Interviewer: The target is L-threonylcarbamoyladenylate synthase: MKRRFDCTDPDARRRGLSAAHSAVQRGELVVLPTDTVYGIGADAFSPAAVQRLLEAKGRGRAMPPPVLVPEVRTLDGLATAVTFAVRELVDAFWPGPLTIVCRAQPSLTWDLGDTHGTVAVRMPLHPVALELLSRTGPMAVSSANLSGRPAATTGAEAEEQLGDSVSVYLEAGPAEHGEASTIVDATTGTLRILRLGALSEERLREVVPDGWAEPESEPESGPDEPAGGATTGEQERTRGGEDAG

The starting design is a 75-residue minibinder: DEERFEKKFEEIFERFLRVIERNFKRLKKIFSSGGNGEASEKKLRRIIKSMADFFEWFLKRLAVLAELYEMERNR

Folding the sequences together gives this model.
Amino acid sequence: MKRRFDCTDPDARRRGLSAAHSAVQRGELVVLPTDTVYGIGADAFSPAAVQRLLEAKGRGRAMPPPVLVPEVRTLDGLATAVTFAVRELVDAFWPGPLTIVCRAQPSLTWDLGDTHGTVAVRMPLHPVALELLSRTGPMAVSSANLSGRPAATTGAEAEEQLGDSVSVYLEAGPAEHGEASTIVDATTGTLRILRLGALSEERLREVVPDGWAEPESEPESGPDEPAGGATTGEQERTRGGEDAG
Amino acid sequence: DEERFEKKFEEIFERFLRVIERNFKRLKKIFSSGGNGEASEKKLRRIIKSMADFFEWFLKRLAVLAELYEMERNR
């Protein structure tokens, strides 16, 4: 019954990474450390595994998970119309706490939920996460918690919340807490910050000074759509499509 | 194998250098504009902090790369 592996110990890490890789290949869920929060992950290319991820978190398809990648060049396999500005941001902040929302390659056969033709991508700055991803390829990864609960800061906390829905828990000490990634929308050719997290707007603009959505003037009276879910940016990007779908 | 890690190191180093070069251009603008003491000093402090932050990230990325290298050797 050993399903938690302390990756600060090299032998346990070797066994844990092997077990996690095998679990992902079987379409099962794993918990892994990242540079932001602990994550719960599935093979991004297995619709059944992604559905299990959503169910384990108590989420519906309106809240698709982001995809973690092992290398910057993996972005080109997942996204299309990647602009020079996006390249600059990724050059500066990957691996790290930047999530970029791009238009998805239309040829991909996967089902992350109601993505409306987009994909949120991040390369994490964590050696255990990067090593697992190098073996599995892209993984759909959300925070390791039941929806509405605080993200787990240890593998034990993750196990208390997620229990038997997860086959393997990879631990690497307490999470740094507690800032999620910053999310930037790059789907329209104009950059827009969807969520401020570990990266400030000032830092983003130091790398890419121009090409951001203008400060919002007083908007026309229109229907308010409530922000909700784990990622405000994901909710706002899918708002129109969510209503249509 | 060893060539793969060398390429990853080069990628990290090249990205760091591009960020540093961008900030160096900002420094050159400050000195070229002959700005007043307070405004120029504030801009200079921001640029130095930005460079220090990116250097810290560079070191973190190298540490992660070293750990990945050790994991591969011990597979």
């Amino acid at each position: 019954m050993k399903r938690r592996f302390d990756c600060t110990d090299p032998d346990a890490r070797r066994r844990g990474l092997s077990a996690a890789h095998s679990a992902v290949q079987r379409g099962e869920l794993v918990v892994l450390p990242t540079d932001t929060v602990y994550g719960i992950g599935a093979d991004a290319f297995s619709p059944a595994a992604v559905q299990r991820l959503l169910e384990a978190k108590g989420r519906g398809r309106a809240m698709p998970p982001p995809v973690l990648v092992p290398e910057v060049r993996t972005l080109d396999g997942l996204a299309t119309a990647v602009t020079f500005a996006v390249r600059e941001l990724v050059d500066a902040f990957w691996p790290g706490p930047l999530t970029i929302v791009c238009r998805a390659q239309p040829s991909l056969t996967w089902d992350l939920g109601d993505t409306h033709g987009t994909v949120a991508v991040r390369m994490p700055l964590h050696p255990v996460a990067l090593e697992l991803l190098s073996r599995t390829g892209p993984m759909a990864v959300s925070s390791a918690n039941l929806s509405g609960r605080p993200a787990a800061t240890t593998g034990a906390e993750a196990e208390e919340q997620l229990g038997d829905s997860v086959s393997v828990y990879l631990e690497a000490g307490p999470a740094e807490h507690g800032e999620a990634s910053t999310i930037v929308d790059a789907t329209t050719g104009t950059l827009r910050i969807l969520r401020l997290g570990a990266l400030s707007e000032e830092r983003l603009r130091e790398v890419v000074p121009d090409g951001w959505a203008e400060p919002e003037s007083e908007p026309e009276s229109g229907p308010d759509e409530p922000a909700g879910g784990a990622t405000t940016g994901e909710q706002e990007r899918t708002r129109g499509g969510e209503d249509a779908g | 194998d060893e060539e793969r890690f060398e390429k990853k190191f080069e990628e990290i180093f090249e990205r760091f250098l591009r960020v540093i070069e961008r900030n160096f251009k900002r420094l050159k603008k400050i000195f070229s504009s002959g700005g007043n003491g307070e405004a120029s000093e504030k801009k200079l402090r921001r640029i130095i902090k930005s460079m220090a932050d990116f250097f810290e990230w560079f070191l973190k990325r190298l540490a992660v790369l070293a750990e990945l290298y050790e994991m591969e050797r011990n597979r």

Where do they meet?

Designer: The binder's first helix sets arginines against the target's Glu88 and Asp91. Its second runs from the target's Glu206, over Ala92, Phe93 and Pro95, to Leu125, Pro127 and Glu131. All structures and binding outcomes here are computed, not measured.

Interviewer: The first variant changes the binder's Asp53 to His and Arg61 to Gln. How does it fare?

Designer: It ranks better and becomes the incumbent, the best design so far. In the second helix, His53 rests against the target's Arg203, which Asp only grazed. Gln61 stays on the target's Pro95 but gives up Arg's backbone hydrogen bonds and contact with Leu125. Added packing may help, though neither change is isolated.

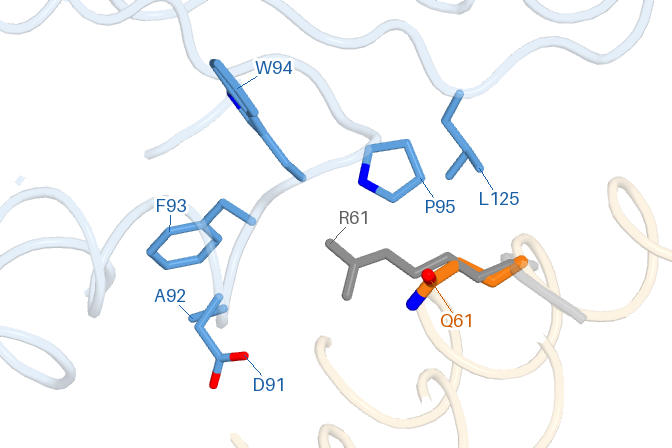
Arg61 to Gln near the target's Ala92 to Pro95 and Leu125, with the old side chain gray, the new orange and target residues blue. Throughout, dashed lines are the polar contacts of just the one model drawn; a bond that most other predictions lack is treated as absent in the text.

Interviewer: What about Arg18 to Glu with Arg75 to Lys?

Designer: That is predicted to bind far worse. Terminal Lys75 preserves the salt bridge to the target's Glu131, but Glu18, in the first helix, loses the one to Asp91, as does the binder's Arg15. Placing an acid near the target's acid is the likelier cause.

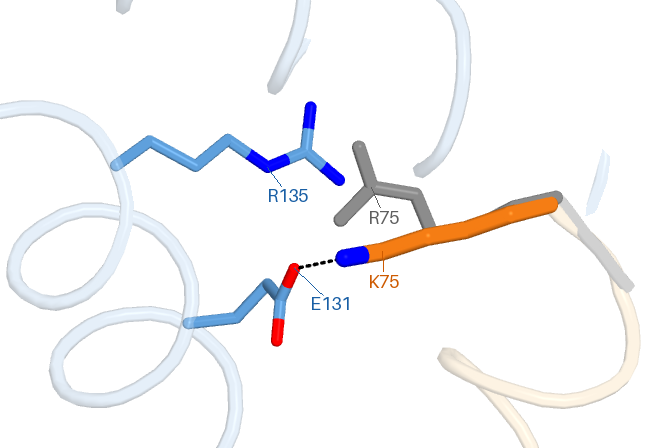
Arg75 to Lys beside the target's Glu131 and Arg135.

Interviewer: And Phe54 to Arg with Glu67 to Met?

Designer: This variant is greatly inferior by the score. Phe54 lies against the target's Ala92 and Phe93, whereas Arg hardly reaches Ala92. Met67 meets the target's Pro127 just as Glu did, which points to the lost hydrophobic packing at 54.

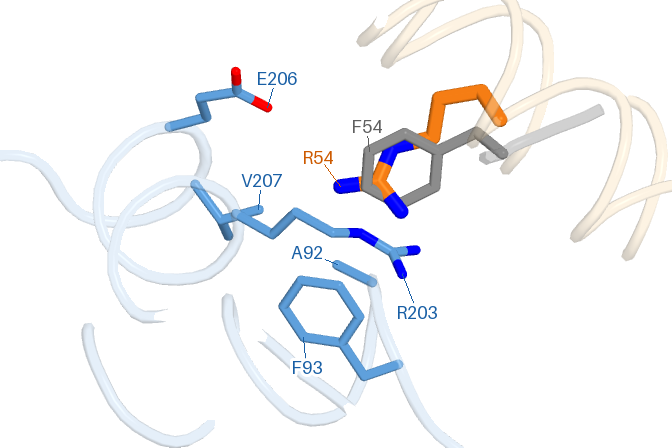
Phe54 to Arg near the target's Ala92, Phe93 and Val207.

Interviewer: Suppose we take Phe54 to Asn and Val64 to Ile?

Designer: That ranks much worse. Ile64 retains Val's contacts with the target's Leu125 and Pro127, but Asn54 only brushes Ala92. Both polar replacements leave this patch poorly covered, suggesting a need for nonpolar bulk, although each has a companion change.

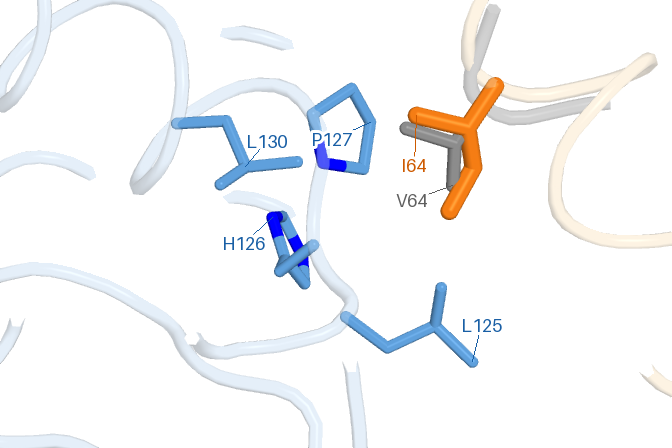
Val64 to Ile beside the target's Leu125, His126, Pro127 and Leu130.

Interviewer: What does Arg15 to Gln do alone?

Designer: It is expected to reduce affinity. Gln still hydrogen-bonds to the target's backbone at Asp91 and Trp94, but loses the bond to Val90 and, being neutral, the salt bridge to Asp91. Arg's charge and reach probably both matter in this incumbent.

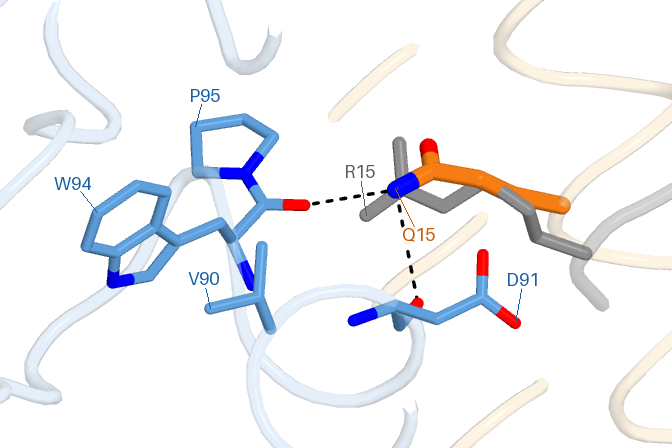
Arg15 to Gln near the target's Val90, Asp91 and Trp94.

Interviewer: How about Gln61 to Ile with Arg75 to Tyr?

Designer: The result is expected to be a much weaker binder. Ile61 adds contact with the target's Leu125, while Tyr75 trades the Glu131 salt bridge for packing against the target's Arg14 and Arg135. Ile's side chain cannot hydrogen-bond to the nearby target backbone, but these contacts leave the cause unsettled.

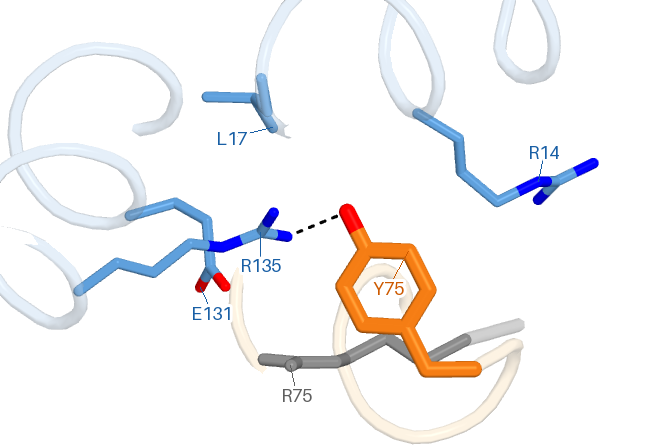
Arg75 to Tyr among the target's Arg14, Leu17, Glu131 and Arg135.

Interviewer: And His53 to Asp with Met71 to Tyr?

Designer: That is predicted to bind much worse. Asp53 largely lets go of the target's Arg203. Late in the second helix, Tyr71 picks up the target's Arg14 and Leu17 but leaves Pro127 and Val128. The ring may fit poorly there, though either change could be responsible.

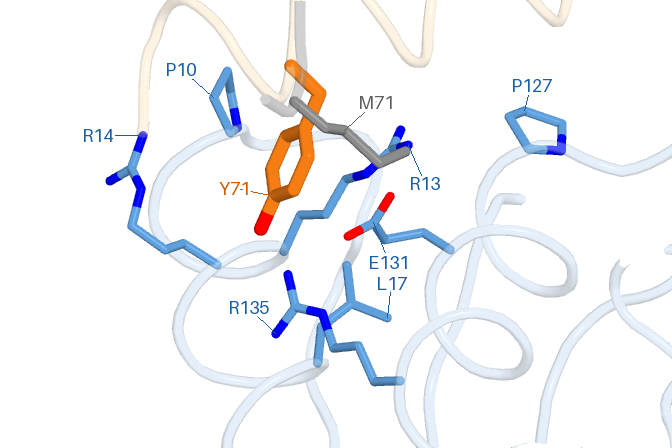
Met71 to Tyr near the target's Arg13, Arg14, Leu17, Pro127 and Glu131.

Interviewer: What happens with Trp57 to Asp and Met71 to Ile?

Designer: The pair is superior by the score and becomes the incumbent. Asp57 abandons Trp's contacts with the target's Ala92, Phe93 and Pro95 for a salt bridge to Arg203. Ile71 loses the target's Val128 but keeps Arg13, Pro127 and Glu131. The first helix adjusts too: Val19 settles against the target's Asp91 and Ala92, while Arg15 loses its salt bridge. The new charge pair plausibly helps, but the changes share the credit.

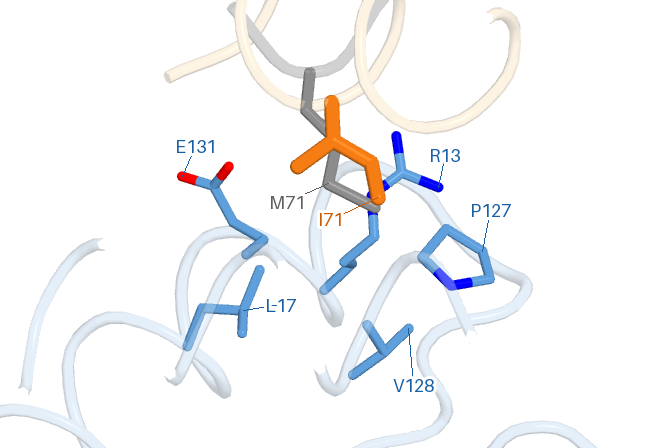
Met71 to Ile beside the target's Arg13, Pro127, Val128 and Glu131.

Interviewer: Then Leu68 to Val with Ile71 to Leu?

Designer: That ranks worse. The shorter Val68 retains the target's Pro127 but no longer reaches Leu130 or Glu131, and Leu71 slips off Pro127. The binder's Glu67 gains a salt bridge to the target's Arg13, apparently too little to offset the thinner packing.

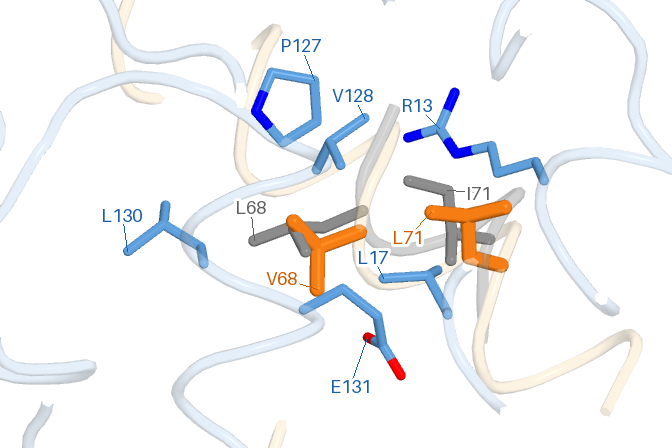
Ile71 to Leu and Leu68 to Val near the target's Arg13, Pro127, Leu130 and Glu131.

Interviewer: What of Lys29 to Ala with Asn36 to Ser?

Designer: The ranking is essentially unchanged, so the incumbent stays. Neither position, one in the first helix and one in the connecting loop, holds a lasting target contact before or after.

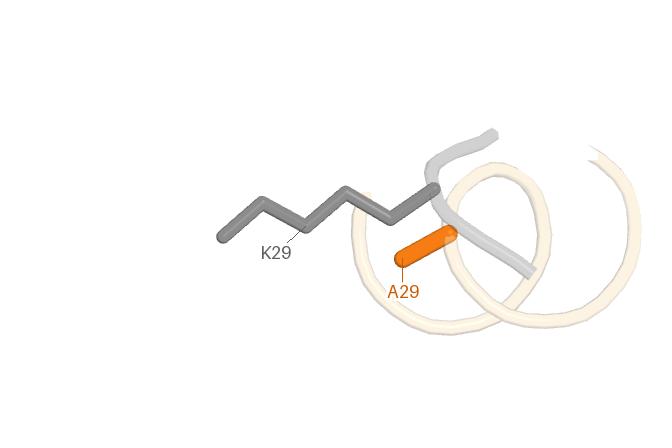
Lys29 to Ala, with no target residue close enough to draw.

Interviewer: And Gln61 to Pro by itself?

Designer: It is expected to reduce affinity sharply. In this incumbent, Gln61 hydrogen-bonds to the target's Trp94 backbone and touches Pro95 and Leu125. Pro keeps only Pro95. Lacking an amide hydrogen, it probably also distorts the helix, which would fit the binder's Phe54 losing the target's Phe93 and Val207.

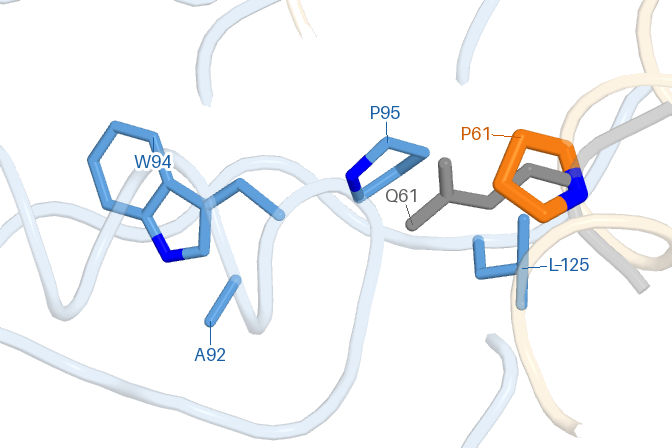
Gln61 to Pro beside the target's Trp94, Pro95 and Leu125.

Interviewer: How does Arg18 to Glu fare with Leu68 to Pro?

Designer: It ranks far worse. Glu18 again forfeits the salt bridge to the target's Asp91. Pro68 touches the target's Arg13 and Pro127 but leaves Leu130 and Glu131, and the binder shifts on the target. Charge repulsion and a disturbed helix could both contribute.

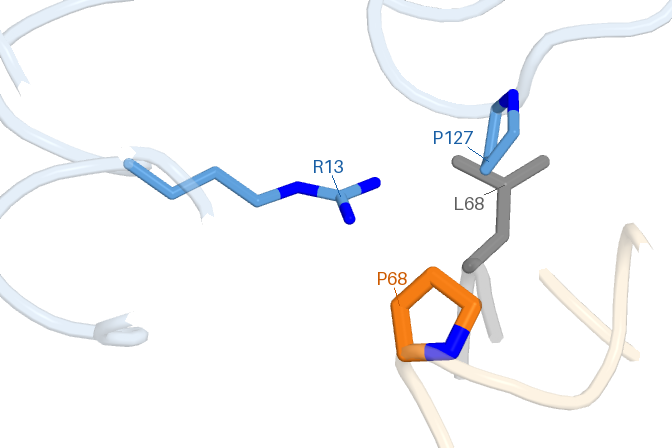
Leu68 to Pro near the target's Arg13 and Pro127, with the old binder overlaid on the new pose.

Interviewer: What about Glu6 to Phe with Arg75 to Gln?

Designer: That is about level by the score and is not kept. Position 6 has no stable target contact either way. Gln75 hydrogen-bonds to the target's Arg135, where Arg packed against a like charge. So this incumbent seems not to need a positive charge at 75.

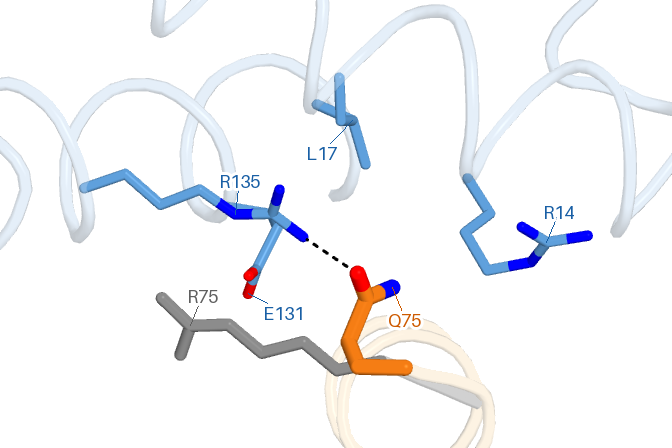
Arg75 to Gln near the target's Glu131 and Arg135.

Interviewer: And Ser50 to Ala?

Designer: It is predicted to bind better and becomes the incumbent. Ala sits against the target's Glu206 as Ser did. Nearby, the binder's His53 gains a hydrogen bond to Glu206, and Phe54 moves onto it, leaving Phe93. Ala favors helices, and removing the hydroxyl may let these neighbors settle closer.

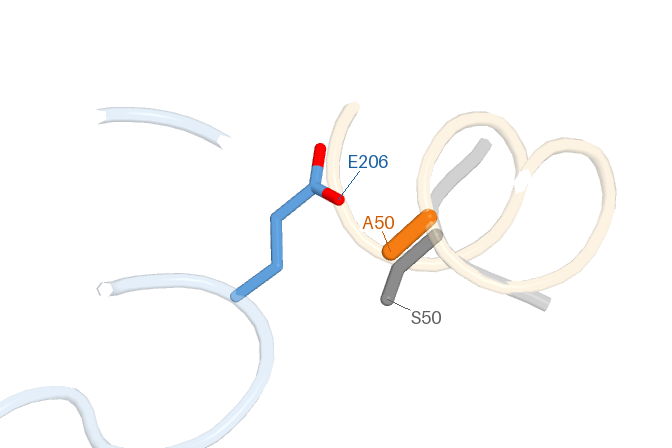
Ser50 to Ala beside the target's Glu206.

Interviewer: What about Arg15 to His with Glu72 to Tyr?

Designer: That is expected to be a far weaker binder. His15 hydrogen-bonds to the target's Asp91 backbone but loses Val72, and the binder's Arg18 loses its salt bridge to Asp91. The binder's Tyr72 removes a like charge near the target's Glu131 but finds no lasting partner. As with Gln, shortening residue 15 may be the cost, though it is not isolated here.

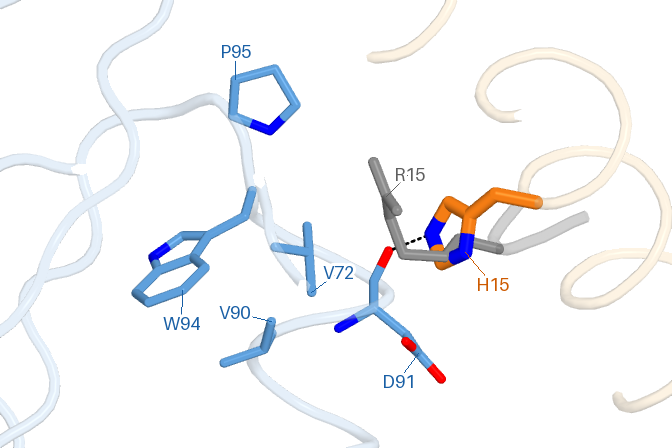
Arg15 to His near the target's Val72, Asp91 and Trp94.

Interviewer: Which design is best overall?

Designer: The one carrying Ser50 to Ala, Asp53 to His, Trp57 to Asp, Arg61 to Gln and Met71 to Ile. It ranks far better than the start, and its interface is predicted with confidence.

Its sequence is: DEERFEKKFEEIFERFLRVIERNFKRLKKIFSSGGNGEASEKKLRRIIKAMAHFFEDFLKQLAVLAELYEIERNR

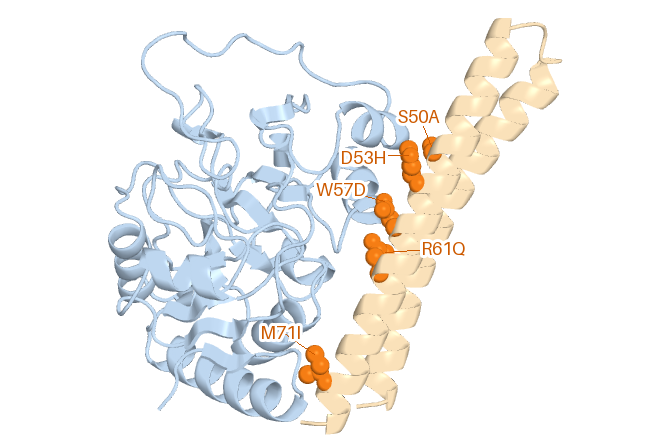
The final complex, with the target pale blue, the binder pale orange and side chains differing from the start as orange spheres.

Interviewer: So what does this target want from a binder?

Designer: The predictions favor arginines at binder positions 15, 18 and 22, facing the target's Asp91 and Glu88. On the second helix, they favor a small Ala50 beside the target's Glu206, with His53 and an acidic Asp57 engaging Arg203. Bulky, nonpolar Phe54 covers the target's Ala92 and Val207, and polar Gln61 bonds to its backbone at Trp94 and Pro95. Aliphatic Val64, Leu68 and Ile71 cover the target's stretch from Leu125 to Glu131.

They disfavor shorter residues at 15 and proline at 61. Paired changes also warn against an acid at 18, polar residues at 54, and valine or proline at 68. Positions 6, 29 and 36 appear tolerant.